Reading a minibinder interface through its mutations

A lone histidine sits on a helix among the hydrophobic side chains and arginines of this binding site. The target is a Rhodobacterales protein of the polyketide cyclase/dehydrase and lipid transport family, possibly just one domain of it.

Target sequence: MEFATSDDIEAPIEHVFDQVTDFATFERSIMRRGGDVERIAGGDAAVVGTKWHVKFLLRGAERSVNAEIGEVNKPTGLTIEITSKSADATMLIELIALSRARTRLNCKFVAKAKTIAAKVMFQSVRFSRQKSQAHFKSIVSGFAKDVETRYRG

Starting binder, 74 residues in three helices: DAEIRAMLDEALSEYYLMAMIFPPARRGRGEGLSEEERDRAEREAVQRSFDRLERDINMDRAMRELREALRAAQ

Backbone model:
Amino acid sequence: MEFATSDDIEAPIEHVFDQVTDFATFERSIMRRGGDVERIAGGDAAVVGTKWHVKFLLRGAERSVNAEIGEVNKPTGLTIEITSKSADATMLIELIALSRARTRLNCKFVAKAKTIAAKVMFQSVRFSRQKSQAHFKSIVSGFAKDVETRYRG
Amino acid sequence: DAEIRAMLDEALSEYYLMAMIFPPARRGRGEGLSEEERDRAEREAVQRSFDRLERDINMDRAMRELREALRAAQ
Repeated sequence: MEFATSDDIEAPIEHVFDQVTDFATFERSIMRRGGDVERIAGGDAAVVGTKWHVKFLLRGAERSVNAEIGEVNKPTGLTIEITSKSADATMLIELIALSRARTRLNCKFVAKAKTIAAKVMFQSVRFSRQKSQAHFKSIVSGFAKDVETRYRG
Repeated sequence: DAEIRAMLDEALSEYYLMAMIFPPARRGRGEGLSEEERDRAEREAVQRSFDRLERDINMDRAMRELREALRAAQ
């Protein structure tokens, strides 16, 4: 299962990179949305190897994932490895400086199924690719707008 | 059928986490709301986003296909 999208942000690449690596803000966002997040490795200035265990409720059932920062190439990108018993996924974030004040954000999400249920689900997502891709794009675009807004004010 | 649905929901856990990390687009943010009211509104917005995705990917078909695949594996 694979999604990719691009968005341009009217902000310098260093600002955008600082926002995508602001892990404390992401932890707060998860908690605000009902998740329980525990940072289990890393944390100070070192971003590679930062690791979390996350739990959240979906339709009354608890879900559990681990996330880890895999690669960091400041200021141009990072990868996040996200794992569960059902699948392994990678979020790839690439930043391209278009000018001093403008950055292109490229995001790619790739997931590999580890169970029969995940294989069936990923095929269903592929069957509806146009709508599921649009959902991914809307999420990334929302983040991109927030990053731009925080830079300008 | 609850067991089949739970298995399918778990298959998207990584995508749901990614969607929880990125804030939804904030149109008409609840200025004047308490912190609790704002947090509830955000949780509800995330849930509505997931419900929309699940309708778009045809969860009913996925449930039928998983039930079939599990039966064939016996």

All structures and changes in binding here come from computation, with nothing measured. Every mutation is in the binder, and each variant is compared with the parent sequence, the best design so far.

1. What happens with Y16F in helix 1 and A62E in helix 3? The variant is a far poorer predicted binder and is discarded. Y16 lies against target F56 and L58, while A62 only grazes target V120 and S124. The variant cannot be placed reliably on the target, so the lost hydroxyl and the added charge both remain suspects.

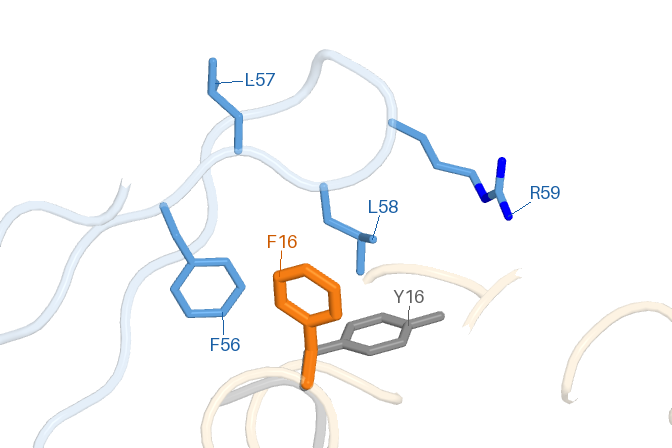
Y16F beside target F56, L58 and R59, with the old side chain in gray, the new one in orange and target residues in blue. Here and below, any dashes link polar atoms that lie close in one sampled model; some don't hold up in repeat predictions, and the text doesn't count them.

2. How do L8V and Y16W in helix 1 fare with the loop mutation I57Q? Predicted affinity falls sharply, and the parent sequence stays. L8 and I57 normally cover target M121, with I57 also reaching V125. Shrinking one and making the other polar could weaken that hydrophobic patch, or tryptophan may not fit by target F56 and L58. No dependable bound structure emerges to decide.

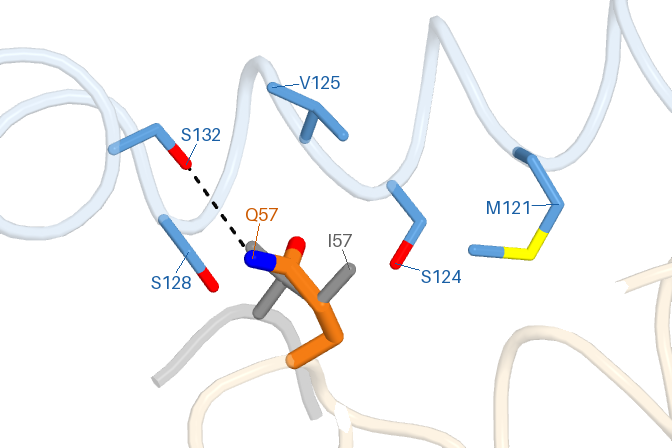
I57Q near target M121, S124 and V125.

3. What about E14R in helix 1 with L66A in helix 3? The pair is predicted to be very harmful and is dropped. E14 hydrogen-bonds to target S84 and rests on I82, A87 and A89, while L66 covers target I116, A117 and V120. The new binding mode is uncertain, but arginine may be too long for its space, or alanine too small for its patch.

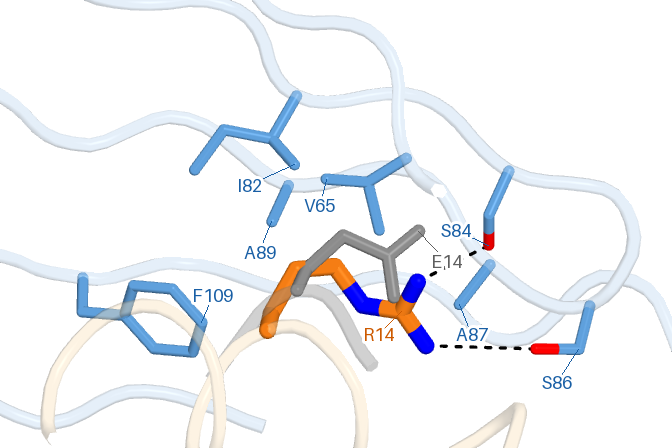
E14R among target I82, S84, A87 and A89.

4. Does R43E, a charge reversal in helix 2, matter? It is predicted to be harmless, but brings no gain and is not kept. Packing against target R33 becomes a salt bridge, while helix 1 loses contacts with target L58, R59 and F136, which may offset it.

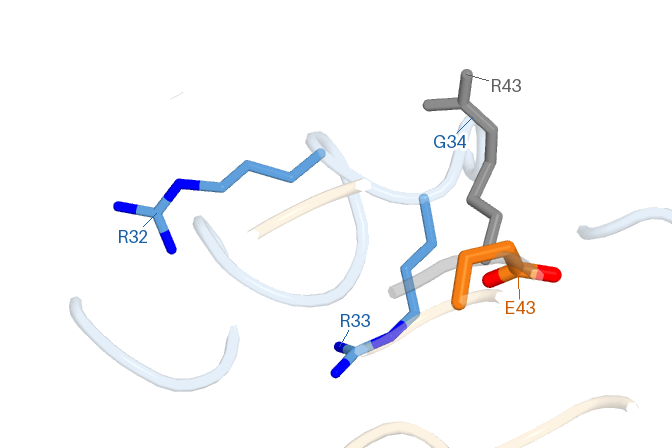
R43E beside target R32 and R33.

5. What follows from A6H in helix 1 and L53N in helix 2? The modelled interaction gets weaker, so both are set aside. H6 hydrogen-bonds to target R63, which alanine hardly reached. N53 keeps leucine's contact with target H135 but loses S132, and the binder's S49 gives up a backbone hydrogen bond to H135. A polar residue may suit position 53 poorly, though the pair cannot prove it.

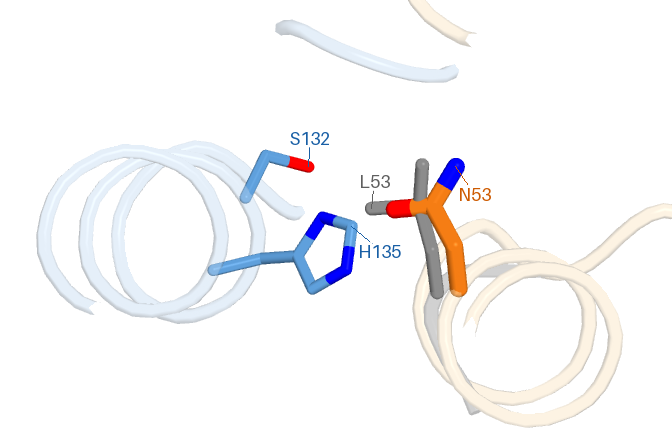
L53N next to target S132 and H135.

6. Do R5E and M7L in helix 1 shift the balance? Predicted affinity holds steady, and neither is retained. E5 turns a like-charge encounter with target R59 into a salt bridge, while L7 draws back from target A117, which methionine touched. Either both effects are small or they cancel.

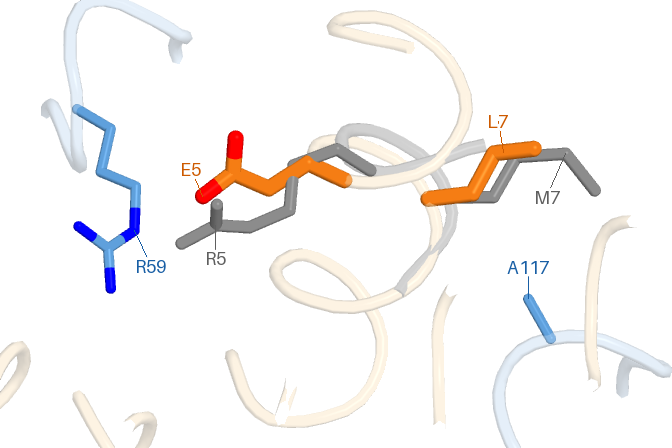
R5E and M7L with target R59 and A117.

7. What does L53F do in helix 2? It gives a better predicted binder and enters the parent sequence. Phenylalanine meets the same target residues as leucine, S132 and H135. Its broad ring probably covers them more fully, which would also fit the earlier setback with the small, polar asparagine.

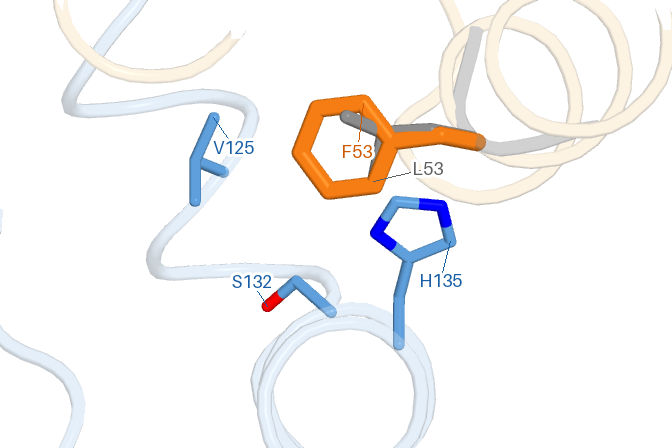
L53F near target V125, S132 and H135.

8. How does helix 1 take A6D and A19L? Predicted affinity rises, and both are carried forward. D6 forms a salt bridge with target R63, where alanine offered a backbone hydrogen bond. L19 lies against target H135 and I139, filling space that alanine left open, although the binder's Y15 loses touch with target F136. Charge pairing, added packing or both could be responsible.

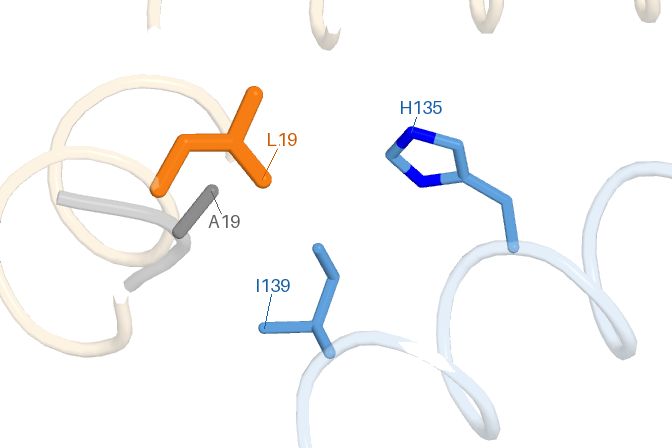
A19L beside target H135 and I139.

9. What comes of D9I and E14P in helix 1, with P23Y in the following loop? The variant is expected to be a stronger binder and becomes the parent sequence. I9 trades a salt bridge with target R59 for packing on L58 and R59. P14 gives up the hydrogen bonds to target S84 but stays against I82 and A87. Y23 reaches target I139 and makes a backbone hydrogen bond with R33, where proline made only glancing contacts. Extra hydrophobic contact may outweigh the lost polar bonds, but no single mutation can take the credit.

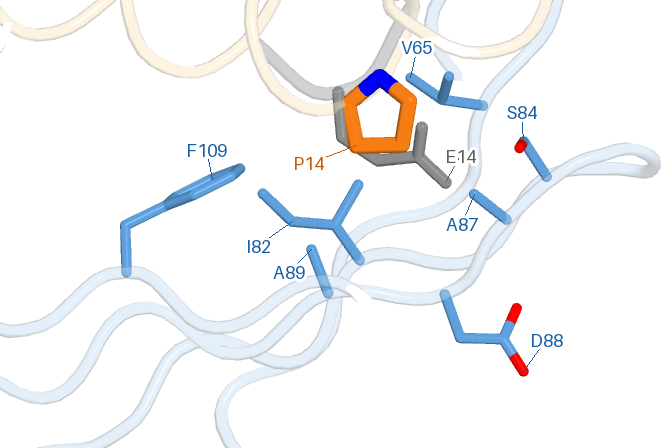
E14P among target I82, S84, A87 and A89.

10. How does S13W fare in the middle of helix 1? It is predicted to be harmful and is rejected. Serine just brushes target F56, R63 and V65, whereas tryptophan presses on these and S64. The binder's M20 also stops packing against target R33, so the bulky ring may be nudging the helix out of place.

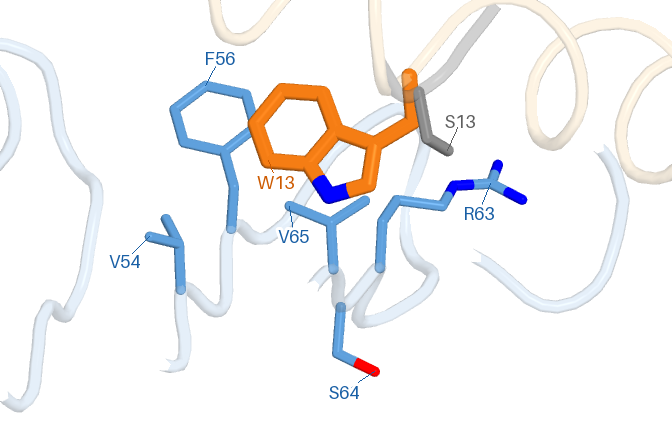
S13W against target F56, R63, S64 and V65.

11. What does the loop mutation P24R bring? The modelled interaction is about as strong as before, so proline stays. Arginine keeps the contact with target G142, adds F143 and forms a salt bridge with D146. It also approaches the positive target R33, and the binder's A25 loses its backbone hydrogen bond to D146, so gains and losses may balance.

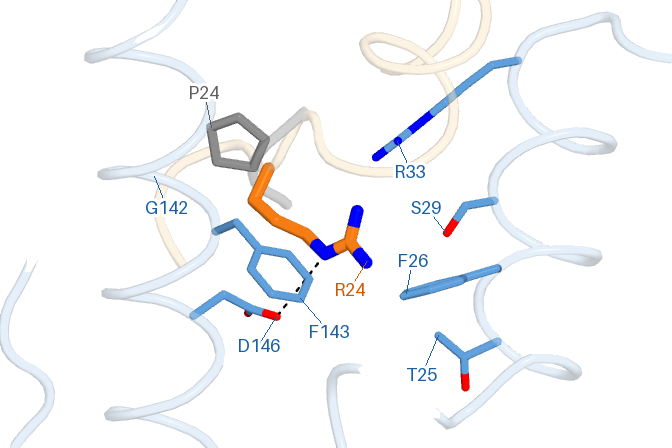
P24R near target R33, G142, F143 and D146.

12. Does D56N in helix 2 make a difference? Predicted affinity is essentially unchanged, and the mutation is left out. Both residues make a backbone hydrogen bond with target S128 and rest against K131, suggesting that the negative charge contributes little.

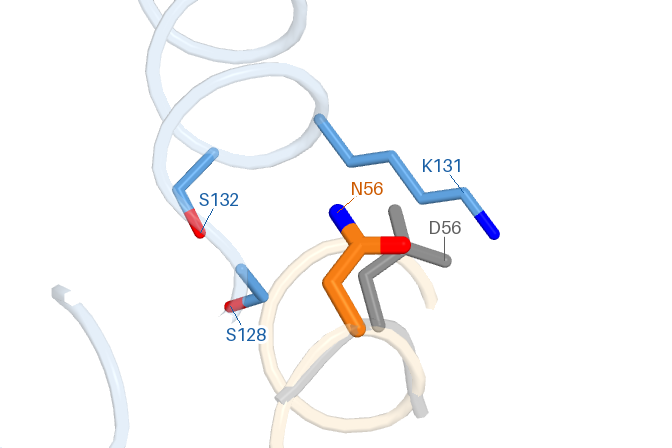
D56N beside target S128 and K131.

13. And M7Q in helix 1? It is predicted to be harmless, without earning a place in the parent sequence. Like leucine earlier, glutamine largely loses methionine's contact with target A117, so that contact seems dispensable.

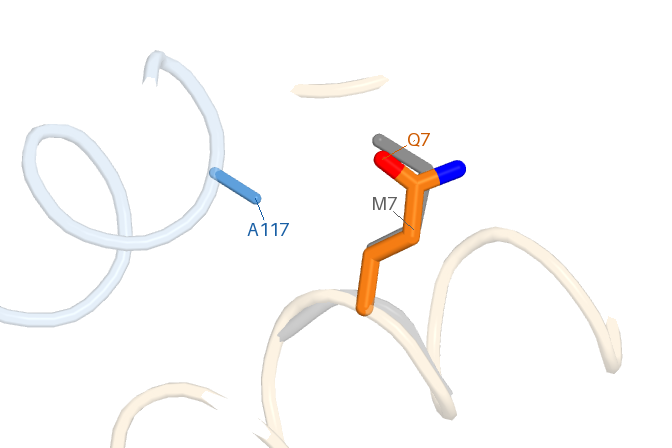
M7Q next to target A117.

14. What is the effect of A25L in the loop and A62D in helix 3? The variant is neither a better nor a poorer predicted binder and is passed over. L25 keeps the hydrogen bond to target D146, which needs only its backbone. D62 packs against target V120 and hydrogen-bonds to S124, both barely within alanine's reach. An acid is thus tolerated here, so charge alone is unlikely to explain the first variant.

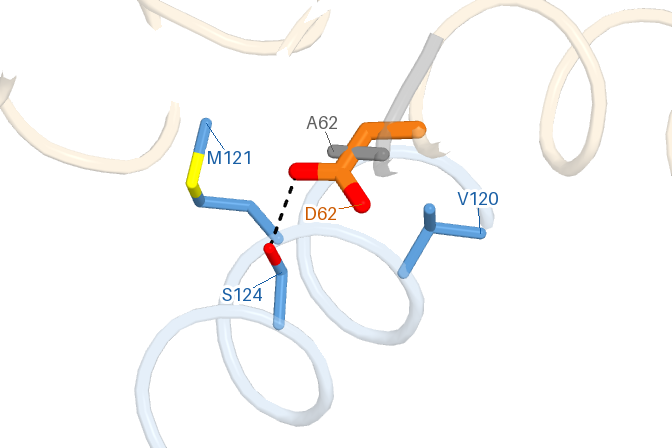
A62D near target V120, M121 and S124.

15. What if P24R and D56N are combined? Predicted affinity again stays level, and the parent sequence stands. R24 repeats its trade, pairing with target D146 while nearing R33 and costing the binder's A25 its hydrogen bond. N56 preserves the contacts with target S128 and K131.

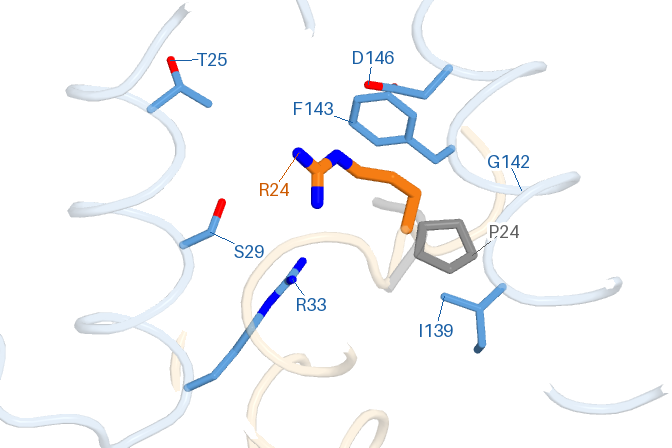
P24R with target R33, G142, F143 and D146.

16. How do M7Q in helix 1 and R52E and D56N in helix 2 work together? The modelled interaction hardly changes, and none is adopted. E52 touches target H135, whereas arginine had no lasting partner. Q7 again retreats from target A117, N56 behaves like aspartate, and the binder's F53 loses contact with target V125, perhaps offsetting any gain.

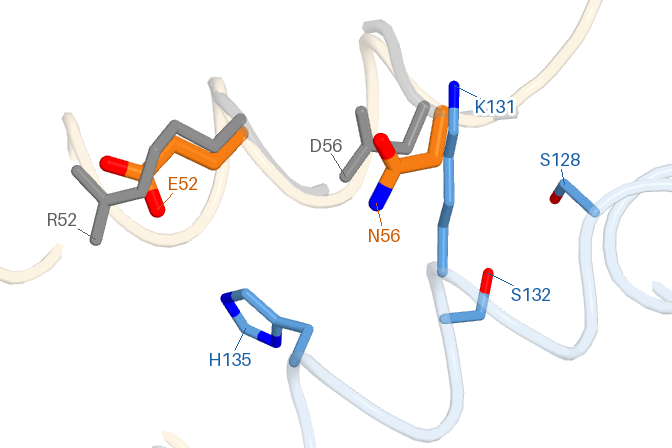
D56N and R52E beside target S128, K131 and H135.

The best design carries A6D, D9I, E14P, A19L, P23Y and L53F. It is a far better predicted binder than the start, and its interface is modelled with confidence.

Final sequence: DAEIRDMLIEALSPYYLMLMIFYPARRGRGEGLSEEERDRAEREAVQRSFDRFERDINMDRAMRELREALRAAQ

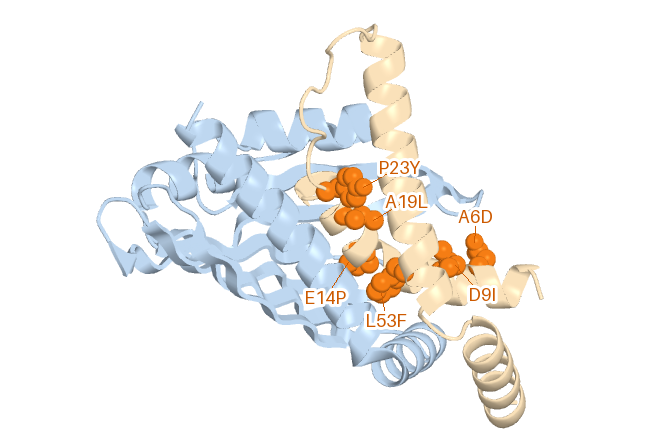
The final complex, with the target in pale blue, the binder in pale orange and the side chains that differ from the start as orange spheres.

What does this target want? The predictions favor a largely hydrophobic helix 1, with binder Y15, L17, M18, I21 and F22 against target residues such as F3, F26, I30, M91 and F109, although these binder positions go untested. The clearest single preference is phenylalanine at binder position 53, beside target H135. In combination, the predictions also favor an acid at 6 facing target R63, hydrophobic side chains at 9 and 19, a compact proline at 14 and tyrosine at 23.

They argue against a bulky residue at binder position 13 and, less firmly, against a small polar one at 53 or arginine at 14. Binder L8, Y16, I57 and L66 are safest left alone, since every variant altering them fares much worse, though always with other mutations present. Positions 7 and 56 are forgiving, and new salt bridges from 5, 24 or 43 bring no predicted gain.